Designing a minibinder against a Cellulosilyticum phage protein

A phenylalanine near the end of a strand marks this site on a phage protein from Cellulosilyticum, with other nonpolar side chains and charged loops nearby. An 80-residue helical binder faces it with its third and fourth helices. All structures and binding effects described here are predictions, not measurements.

Target sequence: MINELMIGISQALDATFSDVEIHTDQIKQGLVEPCFFIMLLIPSQEQVLGPRFYRENTFDIHYFPKTDNTSEINDVADKLMNTLEYIKFDGGLLRGTKMHSETVAGVLHFFVDYNFHTIKDTITNPYMEQLKVKGKVRNSE

Starting binder: DLERLVRRAMRAAETDPEEFMRYLRELRRRVQRFSRSVRFAAYIYLYQLEDAYEAGDPRRIRRAARRLLRVVRSERRARR

Each candidate carries substitutions in the binder and is compared with the parent sequence, the best design up to that point.

1. Problem: With S37L, F40W and R67K, how does binding compare with that of the parent sequence? Solution: It is predicted to be worse, so the parent stays. Binder L37 adds contact with target V104, and W40 trades target F64 for I27. Binder K67 keeps arginine's salt bridge to target E33 but loses target D68 and the hydrogen bonds to the P65 and T67 backbone. No single substitution can be blamed.

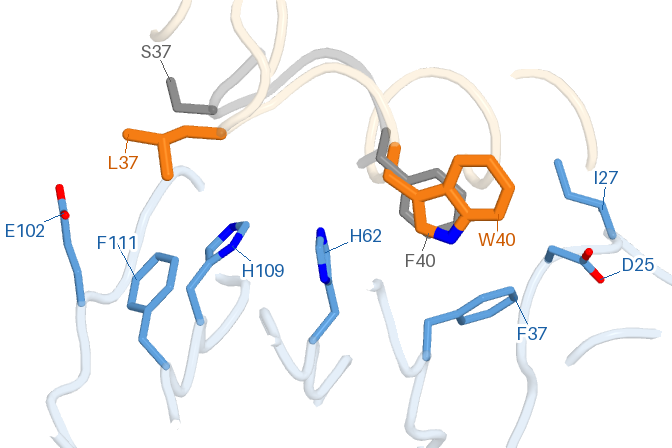
F40W and S37L near target I27, F37, H62 and H109, with old side chains gray, new ones orange and target residues blue. Throughout, dashed lines are the polar contacts of just the one model drawn; the text counts only contacts that most of the models share.

2. Problem: Does R67W cost us anything in binding? Solution: Yes, the predicted loss is large, and the substitution is dropped. Binder R67 bridges target E33 and D68 and hydrogen-bonds to the loop backbone, whereas the tryptophan candidate cannot be placed reliably. A bulky, uncharged ring probably suits this acidic spot poorly.

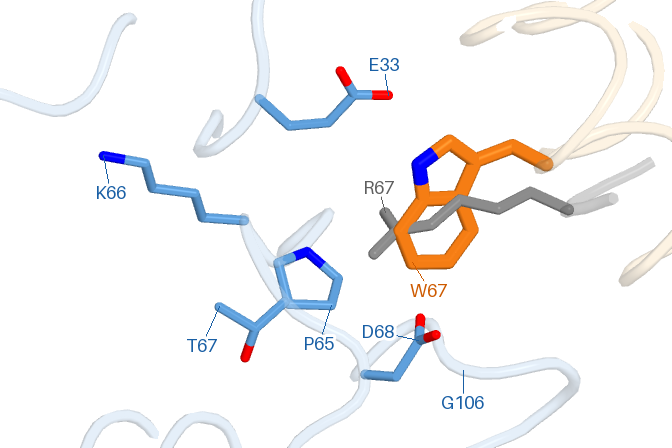
R67W with target E33, P65, T67 and D68.

3. Problem: If I44V were made, would binding suffer? Solution: No, it is predicted to improve, and V44 is carried forward. The binder residue still touches target F37 and F64 but exchanges L31 for I27, which binder F40 now reaches too. Losing a methyl group may let the helix settle more snugly into this nonpolar patch.

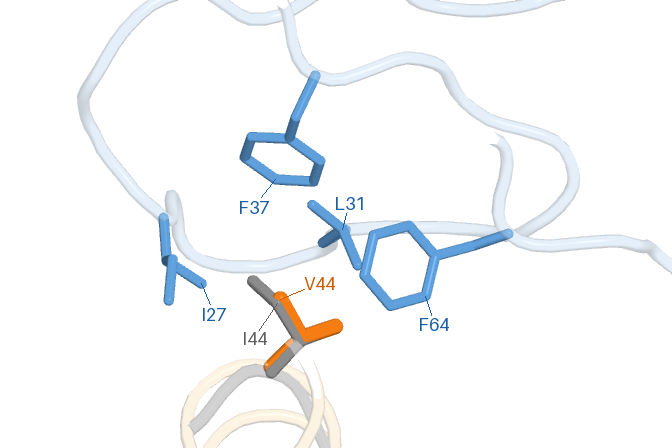
I44V among target I27, L31, F37 and F64.

4. Problem: How does a candidate with A41I, Y45M, Q48F and R67Y compare? Solution: Its computed binding is far worse, and it is set aside. In the parent, binder A41 and Y45 lie against target F64, and Q48 against target L31. No dependable arrangement emerges for the candidate. Another aromatic at binder position 67 is suspect, but the other substitutions may also contribute.

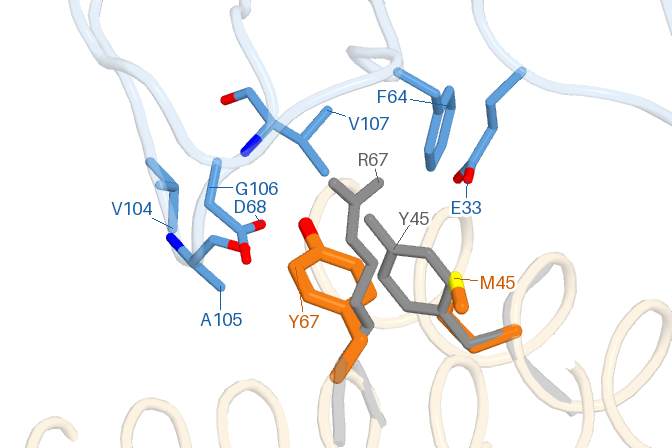
R67Y and Y45M, overlaid on the earlier design's pose, near target E33, F64, D68 and V107.

5. Problem: Do R4E and F40L cost any binding? Solution: No, predicted binding holds about level, and the parent stays. Binder position 4 makes no lasting target contact either way. Binder L40 retains phenylalanine's contacts with target I27, F37, M39 and F64 and adds H62, so an aromatic ring seems unnecessary here.

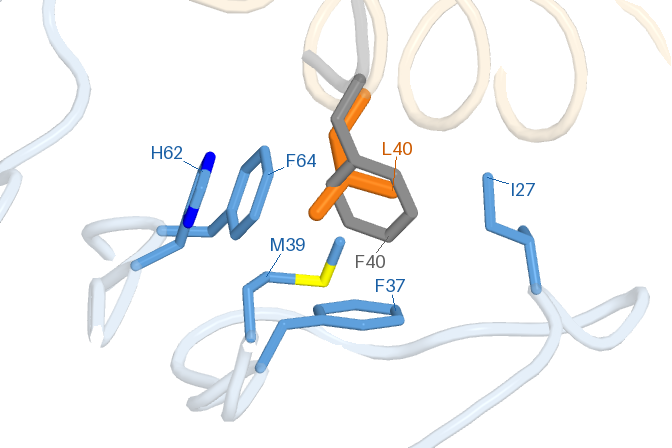
F40L among target I27, F37, M39, H62 and F64.

6. Problem: Would binding suffer with R70S? Solution: Yes, it is expected to suffer greatly, so arginine remains. Binder R70 pairs with target D68, rests against A105 and hydrogen-bonds to that alanine's backbone. Serine only grazes A105 and is probably too short to cover this loop.

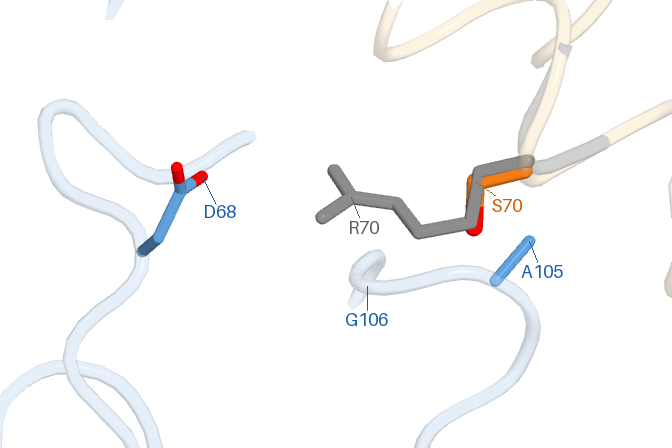
R70S beside target D68, A105 and G106.

7. Problem: Following Y47P, how does the candidate compare? Solution: It is predicted to bind far worse and is discarded. Binder Y47 lies along target I27, K28 and Q29, hydrogen-bonding to the loop backbone, while proline merely brushes Q29. Lost coverage and strain in the helix are plausible causes, and new hydrogen bonds from binder D51 and S74 do not compensate.

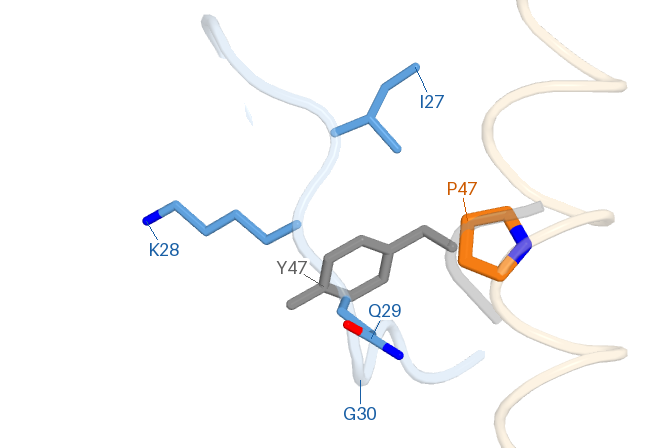
Y47P beside target I27, K28, Q29 and G30.

8. Problem: Is there a cost to making F40L and Y47Q together? Solution: No, they bring a predicted gain, and both are kept. Binder L40 again adds target H62. Binder Q47 still covers target I27 to Q29, though without tyrosine's hydrogen bonds, and binder Q48 gains one to the target L31 backbone. The level result in candidate 5 points toward Y47Q or the pairing, but glutamine is never tested alone.

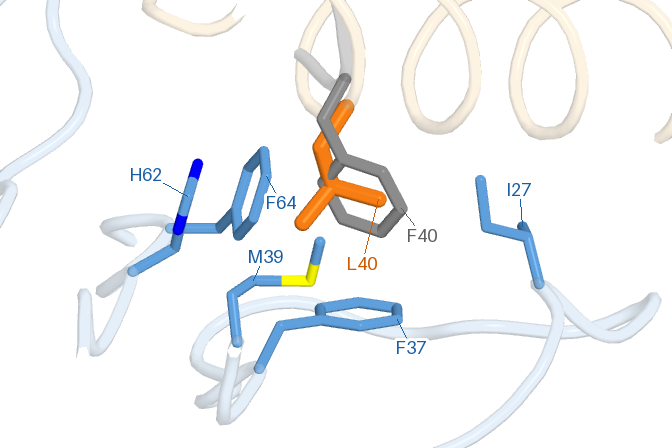
F40L with target I27, F37, M39, H62 and F64.

9. Problem: If S37P, A41P and R63H were made, would binding suffer? Solution: No, modelled binding improves, and this becomes the parent sequence. Binder P37 keeps the backbone hydrogen bond to target H109 and adds contact with V104. Binder P41 extends alanine's contact with target F64 to H62 and V107, while L40 loses F64. Binder H63 hydrogen-bonds to target E33, replacing a salt bridge. Compact proline rings may fit these strands well, though the credit cannot be divided.

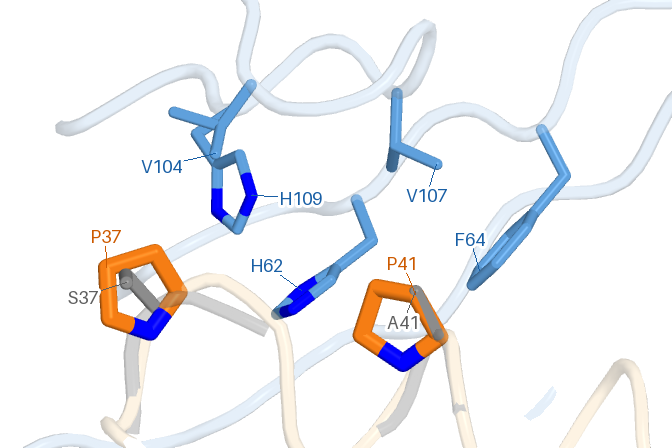
A41P and S37P against target H62, F64, V104, V107 and H109.

10. Problem: How does the binder fare with V38H, R39I, Y43Q and Q48L? Solution: It is predicted to bind better, and all are carried forward. Binder H38 meets target V104 more fully than valine, Q43 keeps tyrosine's contact with target I27, and position 39 stays clear of the target. Binder L48 trades a backbone hydrogen bond for contact with target L31 and E33. Fuller coverage may explain the joint gain.

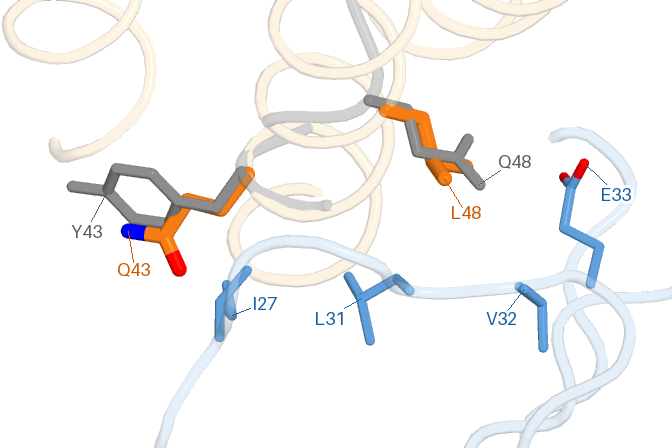
Q48L and Y43Q near target I27, L31 and E33.

11. Problem: Does R36K cost us anything? Solution: No, computed binding is about the same, and the parent stays. Binder R36 leans on target L41 and forms a salt bridge with D60. Lysine loses that bridge and only skims L41, suggesting that these contacts contribute little.

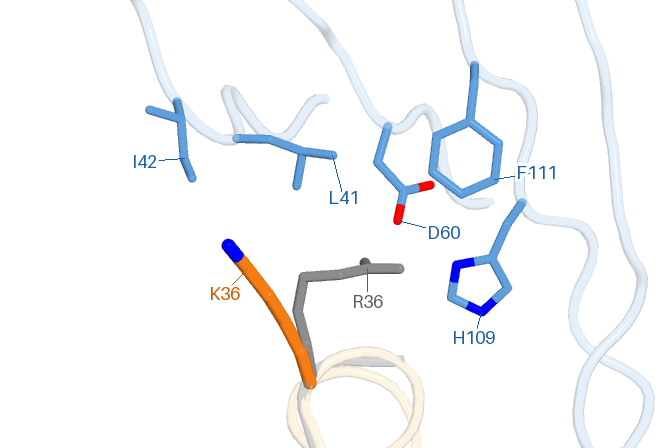
R36K near target L41 and D60.

12. Problem: Would R70K make binding suffer? Solution: No, it is expected to hold steady, leaving the parent in place. Binder K70 loses arginine's salt bridge to target D68 and its backbone hydrogen bond, but still rests against target A105. Set beside the serine result, this suggests that covering A105 matters more than those polar bonds.

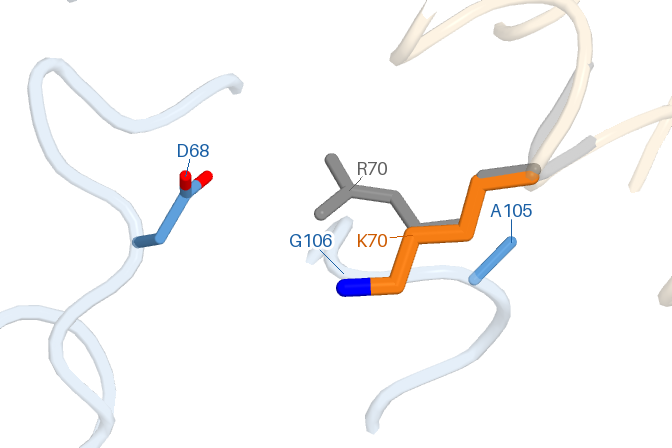
R70K beside target D68, A105 and G106.

13. Problem: With L48V and R70H, how does binding compare? Solution: It is predicted to be comparable, and neither is adopted. Binder V48 largely withdraws from target L31, while binder V44 picks up that contact. Binder H70, like lysine, keeps target A105 without arginine's polar bonds, again suggesting that side-chain size counts here.

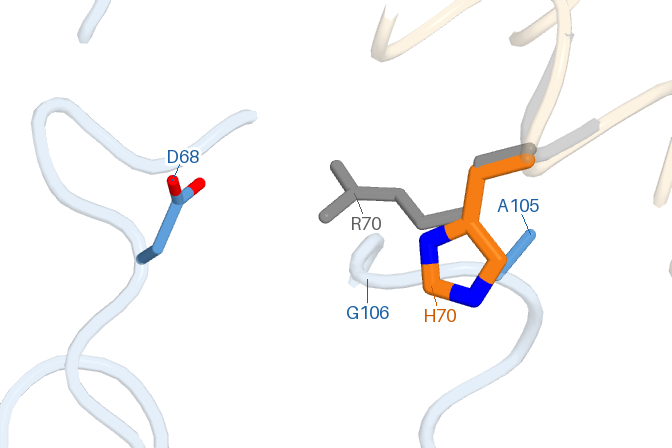
R70H with target D68, A105 and G106.

14. Problem: Do H63T, R66E and R67Y carry a cost? Solution: Yes, predicted binding falls sharply, and the parent stays. The original binder residues engage target E33 and D68, whereas this candidate finds no trustworthy placement. Removing positive charges and adding a negative one probably disfavors the acidic patch, though the individual effects are unknown.

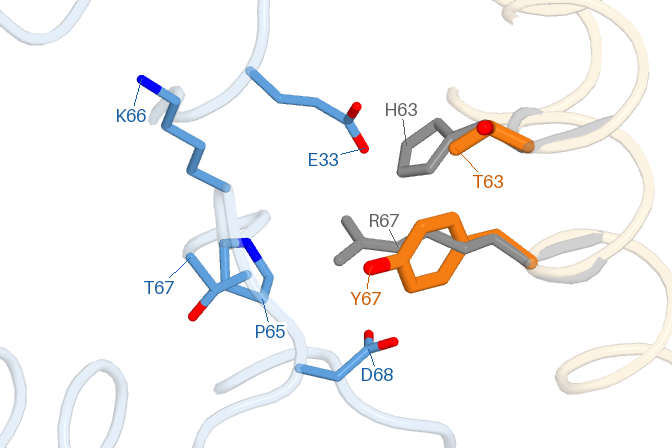
R67Y and H63T, overlaid on the earlier design's pose, near target E33, K66 and D68.

15. Problem: If M10E and R67K were made, would binding suffer? Solution: No, modelled binding is roughly unchanged, and the parent is retained. Binder position 10 lies outside the interface. Binder K67 keeps the salt bridge to target D68 while giving up E33 and the backbone hydrogen bonds. Positive charge may suffice in this setting, although lysine also appears in the weaker candidate 1.

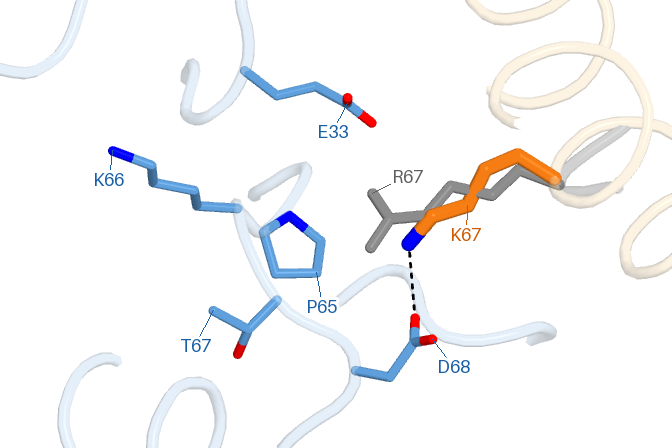
R67K near target E33, P65, K66, T67 and D68.

16. Problem: Following D1S, R36L, Y53G and R67K, how does the candidate compare? Solution: It is predicted to bind comparably and is not adopted. Binder positions 1 and 53 have no persistent target partners. Binder L36 loses the bridge to target D60 and only grazes M39 and L41, while K67 again pairs with target D68 alone. This supports the view that both positions have some latitude.

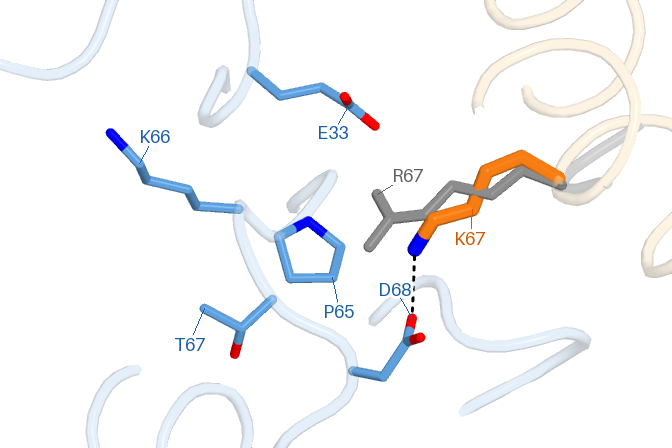
R67K beside target E33, T67 and D68.

Candidate 10 is the best design overall, with a confidently modelled interface and predicted binding far better than the start. It carries S37P, V38H, R39I, F40L, A41P, Y43Q, I44V, Y47Q, Q48L and R63H.

Final binder: DLERLVRRAMRAAETDPEEFMRYLRELRRRVQRFSRPHILPAQVYLQLLEDAYEAGDPRRIRHAARRLLRVVRSERRARR

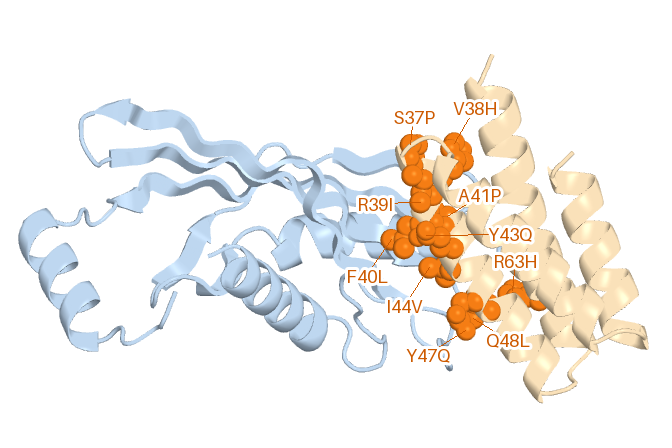
The final complex, with the target pale blue, the binder pale orange and side chains that differ from the start as orange spheres.

The predictions favor modest nonpolar side chains on the binder's third helix, with L40, P41 and V44 covering the target patch of I27, F37, H62, F64 and V107. Valine at 44 is the only gain isolated to one substitution. Around this core, favorable combinations place binder P37 and H38 against target V104, and Q47 and L48 along the target loop from I27 to L31. The binder's salt bridge from position 36 appears dispensable.

On the fourth helix, the predictions favor positive charge facing target E33 and D68, especially arginine at binder position 67, where lysine is tolerated in the later designs. Binder position 70 appears to need enough bulk to cover target A105, which arginine, lysine and histidine all supply. The choices to avoid are aromatics at 67, serine at 70, proline at 47 and stripping positive charge from the face that meets the target's acidic loops.